The binder in these trials covers a patch formed by two strands, the turn between them and a neighbouring helix. The target is a DUF5395 family protein from Rhodospirillales, and the binder is a nanobody, numbered sequentially rather than by an antibody scheme. All structures are predictions, and every outcome is computed from them, not measured.

Target sequence: MKSDIDMIISHDGEKWIARNDSIAVEGRSFPELDANLVESLRESGRYDGSRLTVFMGFDITTIPSWIHQYAPHYFNRYVHVDV

Starting nanobody: DVQLVESGGGLVQAGGSLRVSCAASGRTERIKLVGWFRQAPGKEREFVAAIIRVLGETYYADSVKGRFTISRDSAKNTVYLQMNSLKPEDTAVYYCAAALNVFFDTLDKERGYKYWGQGTQVTVSS

Predicted structure:
């Protein structure tokens, strides 16, 4: 699947963080993270009514050992947004 | 829904130091980015420094790098700008600004910020 926006996702112990060279967003859960991403993209005015696919990939070097049992796929995700 | 109030401006001699503060109130949990801008008489408002709340990353205009330090006290909802080695060219009204999202290509631009304080005057004499 092709994505329109690629991001790196990580967890700082309290929150999920998704970022790339253009944007950073945070959330305490994936639903909150995704909602904040959509809000940020809409507010920016840079995506004129677009349907976007966002890929959130994990940097495997940032995965703490306690999380491995929950995330054998490194929390890689596709998020579909209407901006 | 967010209010910003600057304080700590004043008159200082060249080579001196001054700390200005930006106190946030209202729905402060929504603030993700805080920046300082300044405007000298007859000039456009220019970027000085910014701090990203969650990441703790800081950014500075070239003209102040190494002399100014931006920091945050989360317990007080306050962002500080420590200004050292002040020059007459630093004379300006200093504005605090806040954004509810983080876009790296506009963190040094006025349009990247939604809420603005009233400004505090900093005057550096020779």
């Amino acid at each position: 699947m092709k994505s329109d926006i690629d991001m790196i996702i990580s967890h700082d112990g309290e929150k999920w963080i998704a970022r790339n060279d253009s944007i950073a967003v945070e959330g305490r859960s994936f639903p909150e993270l995704d909602a904040n991403l959509v809000e940020s993209l809409r507010e920016s005015g840079r995506y004129d009514g677009s349907r976007l696919t966002v890929f959130m990939g994990f940097d495997i070097t940032t995965i703490p050992s306690w999380i491995h049992q929950y995330a054998p796929h490194y929390f890689n995700r596709y998020v579909h947004v209407d901006v | 829904d967010v209010q910003l109030v600057e304080s700590g401006g004043g008159l200082v001699q060249a080579g001196g130091s001054l700390r200005v503060s930006c106190a946030a109130s209202g729905r402060t949990e929504r603030i993700k980015l805080v920046g300082w801008f300044r405007q000298a008489p007859g000039k456009e408002r220019e970027f000085v420094a910014a701090i990203i709340r969650v990441l703790g990353e800081t950014y500075y205009a070239d003209s102040v790098k190494g002399r100014f330090t931006i920091s945050r006290d989360s317990a007080k909802n306050t962002v500080y700008l420590q200004m050292n080695s002040l020059k007459p060219e630093d004379t300006a009204v200093y504005y605090c600004a806040a954004a509810l999202n983080v876009f790296f290509d506009t963190l040094d631009k006025e349009r990247g910020y939604k809420y603005w304080g009233q400004g505090t005057q900093v005057t550096v004499s020779s």

At the start, the binder's CDR3 lies along target residues S22 to A24, with backbone hydrogen bonds from V102 and F104, and reaches the helix through N101 and F103. CDR2 covers the target's I17 and R19. Salt bridges join the binder's K32, E57 and D105 to the target's E26, R19 and R46, respectively. Every swap is in the binder and is made on the best design so far.

## Trial 1: positions 57 and 106

With E57L in CDR2 and T106I in CDR3, predicted binding is sharply reduced. The variant has no reliably placed complex. Leucine cannot keep E57's salt bridge to the target's R19, while T106 only grazes the target's R46. The lost charge is the likelier cause, though the swaps are not tested separately.

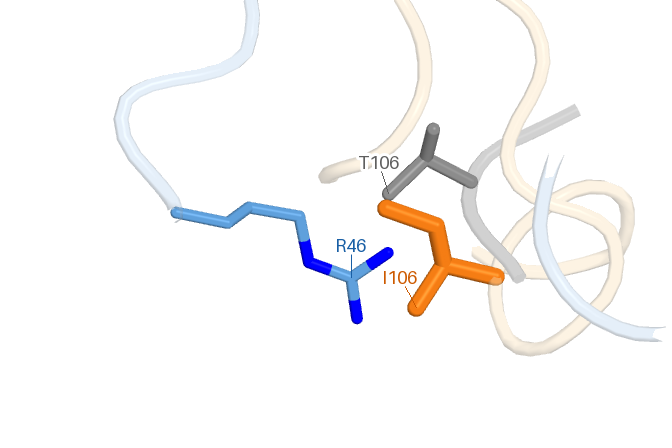
T106I beside the target's R46, with the old side chain gray, the new one orange and target residues blue. Only one of the repeated predictions is pictured each time, with dashes for its possible hydrogen bonds; the text counts only contacts that most of the models share.

## Trial 2: positions 102 and 103

V102I and F103L, both in CDR3, make predicted affinity rise greatly. Isoleucine keeps valine's backbone hydrogen bond and packing with the target's A24. Leucine, like phenylalanine, touches the target's I23 and S44, but trades R46 for E43. The binder's N101 also gains a hydrogen bond to S40 and contact with E43. The pair may seat the loop more snugly against the helix, and both swaps are carried forward.

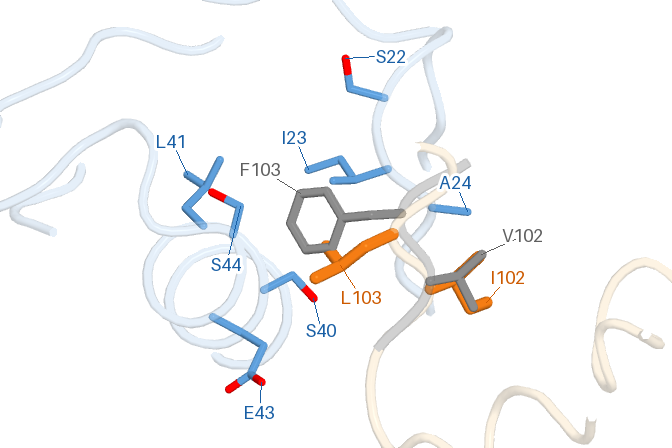
F103L and V102I near the target's I23, A24, E43 and S44.

## Trial 3: position 105

After D105E, predicted binding is essentially unchanged. In the best design so far, this CDR3 aspartate merely brushes the target's S22 and R46, and the longer glutamate does the same. D105 stays.

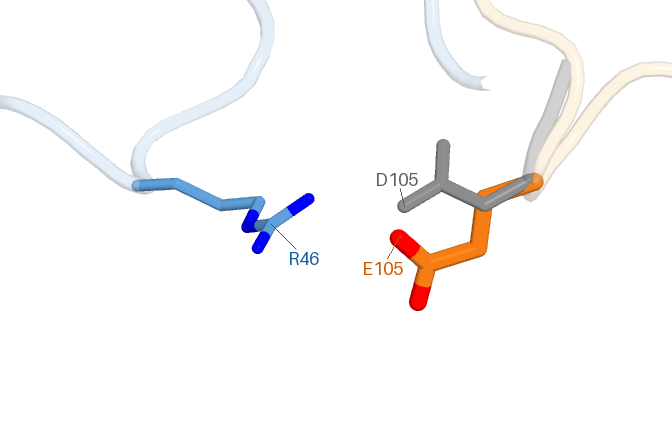
D105E with the target's R46.

## Trial 4: positions 102 and 104

Combining I102L and F104Y makes the nanobody far less likely to bind, by the model. No dependable pose emerges. The original residues both hydrogen-bond to the target's backbone, and F104 rests against its R19, S22, I23 and A24. Moving the branch at 102 or adding a hydroxyl at 104 could upset this close fit.

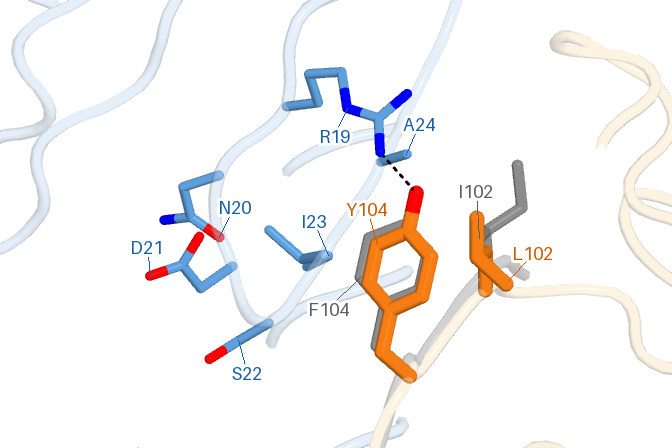
F104Y and I102L beside the target's R19 to A24.

## Trial 5: positions 32 and 54

Predicted affinity decreases with K32R in CDR1 and V54Y in CDR2. Arginine keeps lysine's salt bridge to the target's E26, and tyrosine adds K15 to valine's contacts with I17 and E26. However, the binder's R53 loses its own salt bridge to E26, while also moving away from the like-charged K15. That lost bridge may outweigh the added packing. Neither swap is kept.

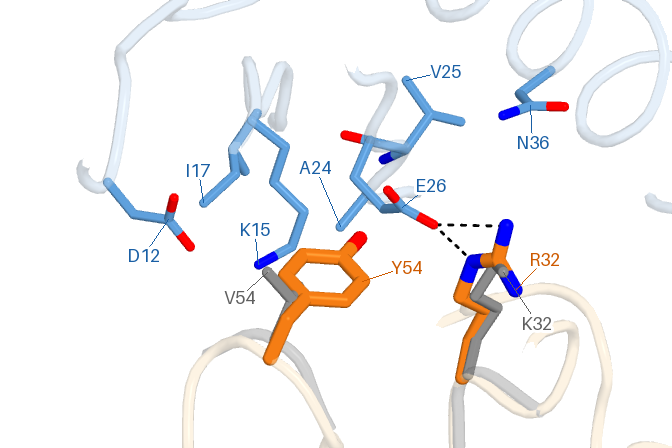
V54Y and K32R near the target's K15, I17 and E26.

## Trial 6: position 104

F104N alone causes a steep fall in predicted affinity. The model cannot settle on a complex. Asparagine has the same backbone groups to offer the target's S22, so the likely loss is the broad, nonpolar ring that covers R19, I23 and A24.

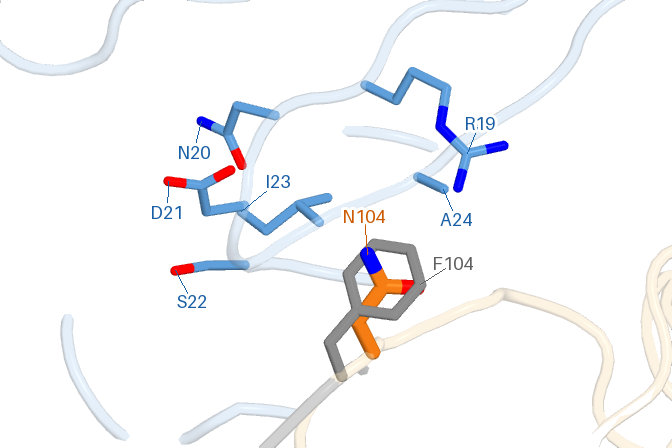
F104N with the target's R19, S22, I23 and A24.

## Trial 7: position 101

With N101H in CDR3, predicted binding is improved. Histidine preserves the hydrogen bond to the target's S40 and the packing with S40 and E43, and extends to E39. A polar ring plausibly suits this acidic helix face, covering more of it while still hydrogen-bonding. The binder's F104 also gains contact with D21, though K32 loses packing with E26. H101 joins the best design so far.

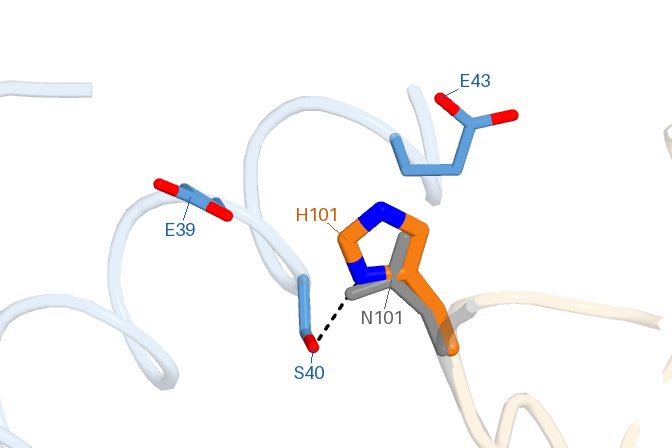
N101H beside the target's E39, S40 and E43.

## Trial 8: positions 101 and 102

Predicted affinity falls when H101N and I102V restore the starting residues. Asparagine still bonds to the target's S40 but no longer reaches E39, and valine meets A24 as isoleucine does. The binder's K32 trades its salt bridge to E26 for simple packing. The result agrees with trial 7 but leaves the effect of 102 unresolved. H101 and I102 remain.

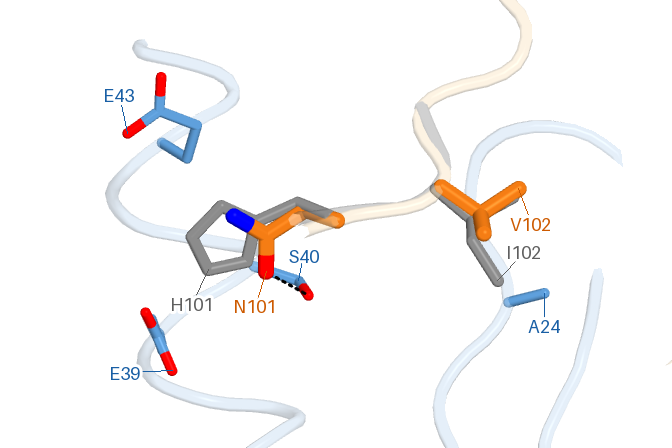
H101N and I102V with the target's A24, E39, S40 and E43.

## Trial 9: position 103

L103V greatly reduces predicted binding. Leucine bridges the target's I23 on the strand and E43 and S44 on the helix, whereas valine only skims S22 and I23. Both are hydrophobic, so valine probably just lacks the reach.

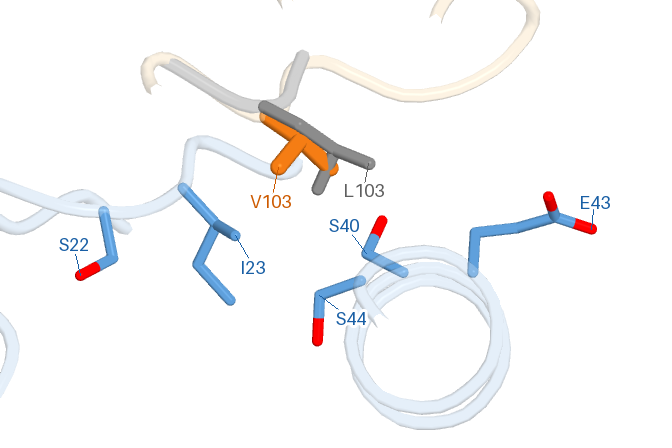
L103V near the target's S22, I23, E43 and S44.

## Trial 10: positions 32, 55 and 99

Together, K32R, L55D and A99G increase predicted affinity. In CDR2, position 55 exchanges packing against the target's I17 for a salt bridge to R19, which now pairs with both D55 and E57. The binder's V54 shifts from I17 to A24 and gains a backbone hydrogen bond to K15. R32 loses the salt bridge to E26, and position 99 in CDR3 has no consistent contact before or after. The new charge pair is an attractive explanation, but no swap is isolated. All three are carried forward.

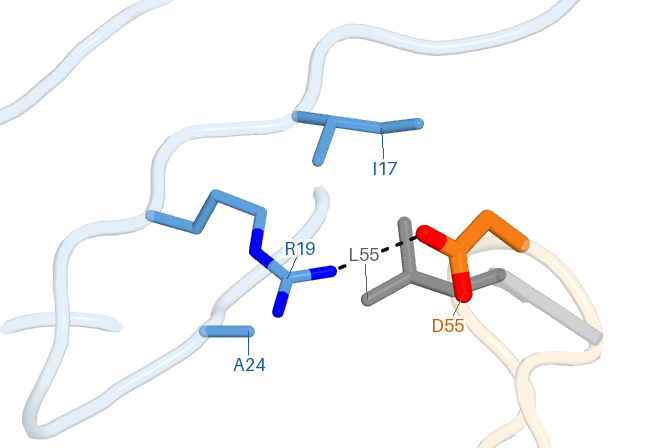
L55D with the target's I17, R19 and A24.

## Trial 11: positions 52, 57 and 103

A variant with I52Y, E57D and L103Q is much less likely to bind, by the model. In CDR2, position 52 still hardly meets the target's R19, and D57 keeps the salt bridge. Glutamine at 103 hydrogen-bonds to the target's S40 but gives up I23 and E43, while the binder's H101 and V54 lose their hydrogen bonds to S40 and K15. The new polar contacts seem a poor exchange, although any of the swaps may contribute.

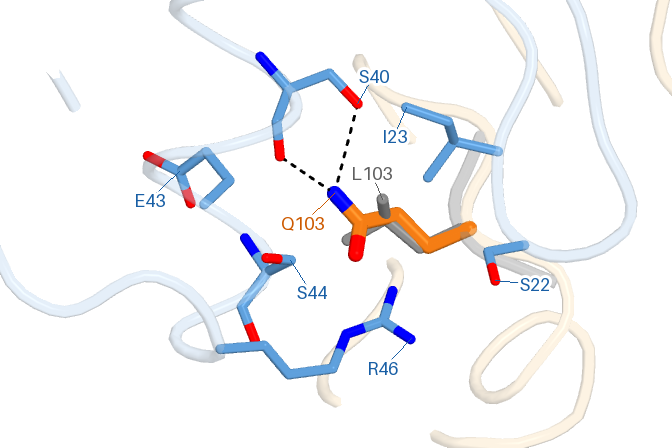
L103Q near the target's I23, S40, E43 and S44.

## Trial 12: position 104

Predicted affinity falls sharply with F104Q. Again there is no trustworthy pose. Glutamine is longer than asparagine, yet it too appears unable to replace a flat hydrophobic face against the target's R19, I23 and A24.

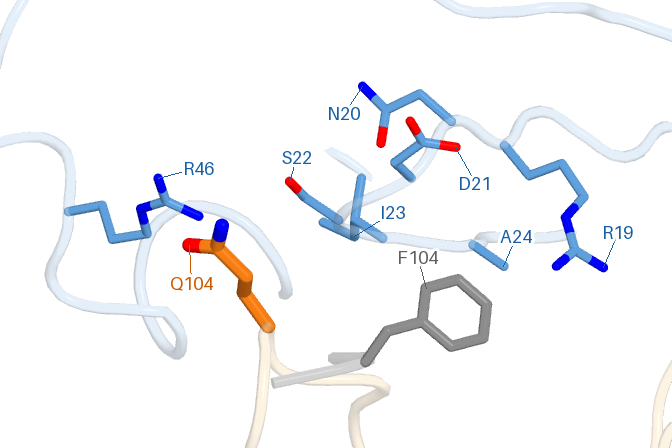
F104Q overlaid on the earlier design's pose, with the target's R19 to A24 and R46.

## Trial 13: position 101

H101V reduces predicted binding. Valine touches the target's I23, S40 and E43, but misses E39 and has no side-chain group to hydrogen-bond with S40. The binder's L103 also loses E43. Packing alone seems insufficient here, and H101 stays.

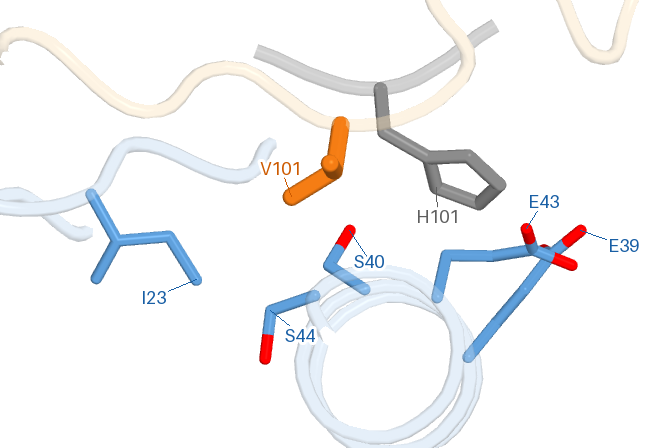
H101V beside the target's I23, E39, S40 and E43.

## Trial 14: positions 55, 101 and 103

With D55G, H101N and L103W, predicted affinity decreases. Glycine forfeits the salt bridge to the target's R19, and the binder's V54 loses its bond to K15. Asparagine hydrogen-bonds to S40 and E43 but leaves E39. Tryptophan loses E43 while spreading over the target's S22, I23, L41, S44 and R46. That wider contact does not offset the combined losses, so its own worth remains uncertain.

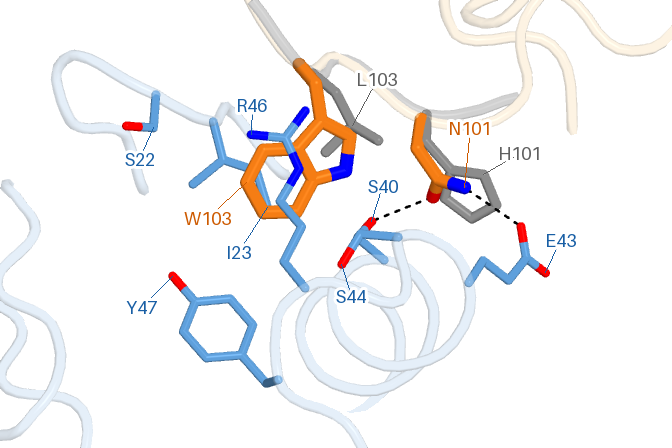
L103W and H101N near the target's I23, S40, E43, S44 and R46.

## Trial 15: position 57

E57D leaves predicted binding about the same. The shorter aspartate still forms the salt bridge to the target's R19, suggesting that charge matters more than length here. E57 is retained.

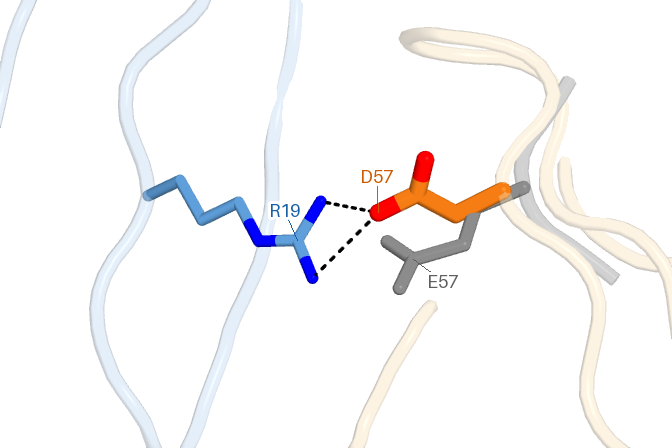
E57D with the target's R19.

## Trial 16: positions 54, 101 and 102

Predicted binding is strongly reduced by V54A, H101Q and I102L. The model finds no convincing placement. Alanine offers less surface to the target's A24 and E26, glutamine removes the ring beside the helix, and leucine reshapes the residue paired with A24. I102L also appears in trial 4, which makes it suspect, but it is never tested alone.

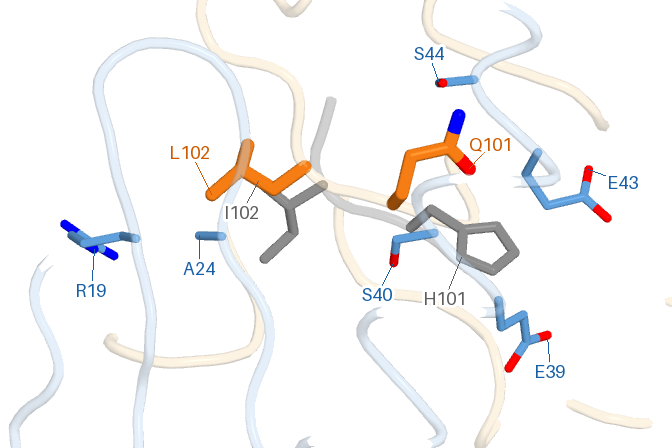
H101Q and I102L near the target's A24, E39, S40 and E43.

## Trial 17: positions 54, 101 and 103

V54N, H101Y and L103E bring a large decrease in predicted affinity. N54 keeps the backbone bond to the target's K15 but loses packing with A24 and E26. Y101 lies against the helix without bonding to S40, and E103 leaves E43 and S44 for a salt bridge to R46. The binder's R30 and K114 gain salt bridges to E39 and E43, yet these added charge pairs apparently cannot replace the original fit.

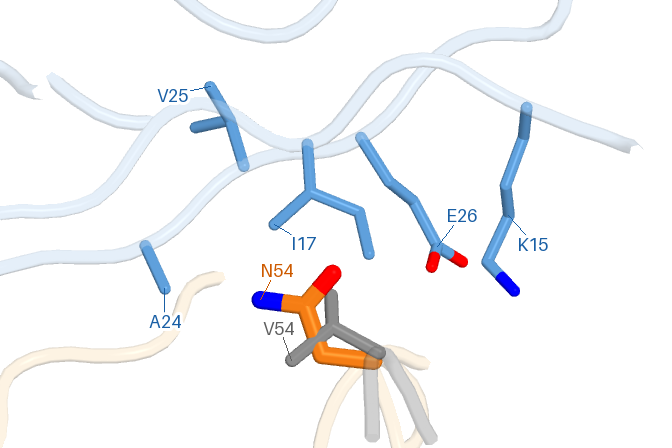
V54N with the target's K15, A24 and E26.

## Trial 18: positions 104 and 105

With F104W and D105G, the model rates binding far less likely. No credible complex forms. D105 has only a marginal contact with the target's R46, so the bulkier ring may fit poorly into F104's place between R19 and A24. Glycine could also loosen the loop.

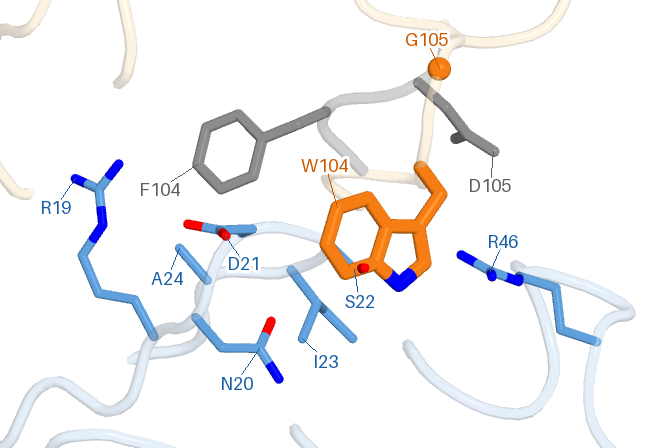
F104W and D105G overlaid on the earlier design's pose, with the target's R19 to A24 and R46.

## What the predictions favor

The best design overall comes from trial 10 and carries K32R, L55D, A99G, N101H, V102I and F103L. Its interface is modelled with confidence, and its predicted binding is greatly improved over the start.

Final nanobody: DVQLVESGGGLVQAGGSLRVSCAASGRTERIRLVGWFRQAPGKEREFVAAIIRVDGETYYADSVKGRFTISRDSAKNTVYLQMNSLKPEDTAVYYCAAGLHILFDTLDKERGYKYWGQGTQVTVSS

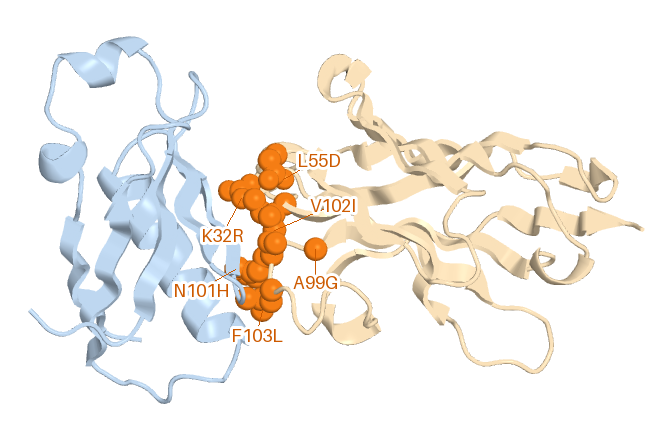
The whole final complex, with the target pale blue, the binder pale orange and side chains that differ from the start as orange spheres.

The predictions favor an interface built on binder positions 101 to 104. Histidine at 101 spans the target's E39, S40 and E43 and hydrogen-bonds to S40. A beta-branched residue at 102, isoleucine in the best design, accompanies the backbone pairing with A24. Leucine at 103 links I23 to the helix, and phenylalanine at 104 covers R19 and S22 to A24. In CDR2, they favor acidic side chains at 55 and 57 facing R19, with either acid serving at 57, along with valine at 54 and R53 paired with the target's E26.

The clearest things to avoid are polar amides at 104 and valine at 101 or 103. Larger rings at 104, leucine at 102, polar residues at 103 and removal of the acid at 57 also accompany poorer predictions, though only in combination with other swaps.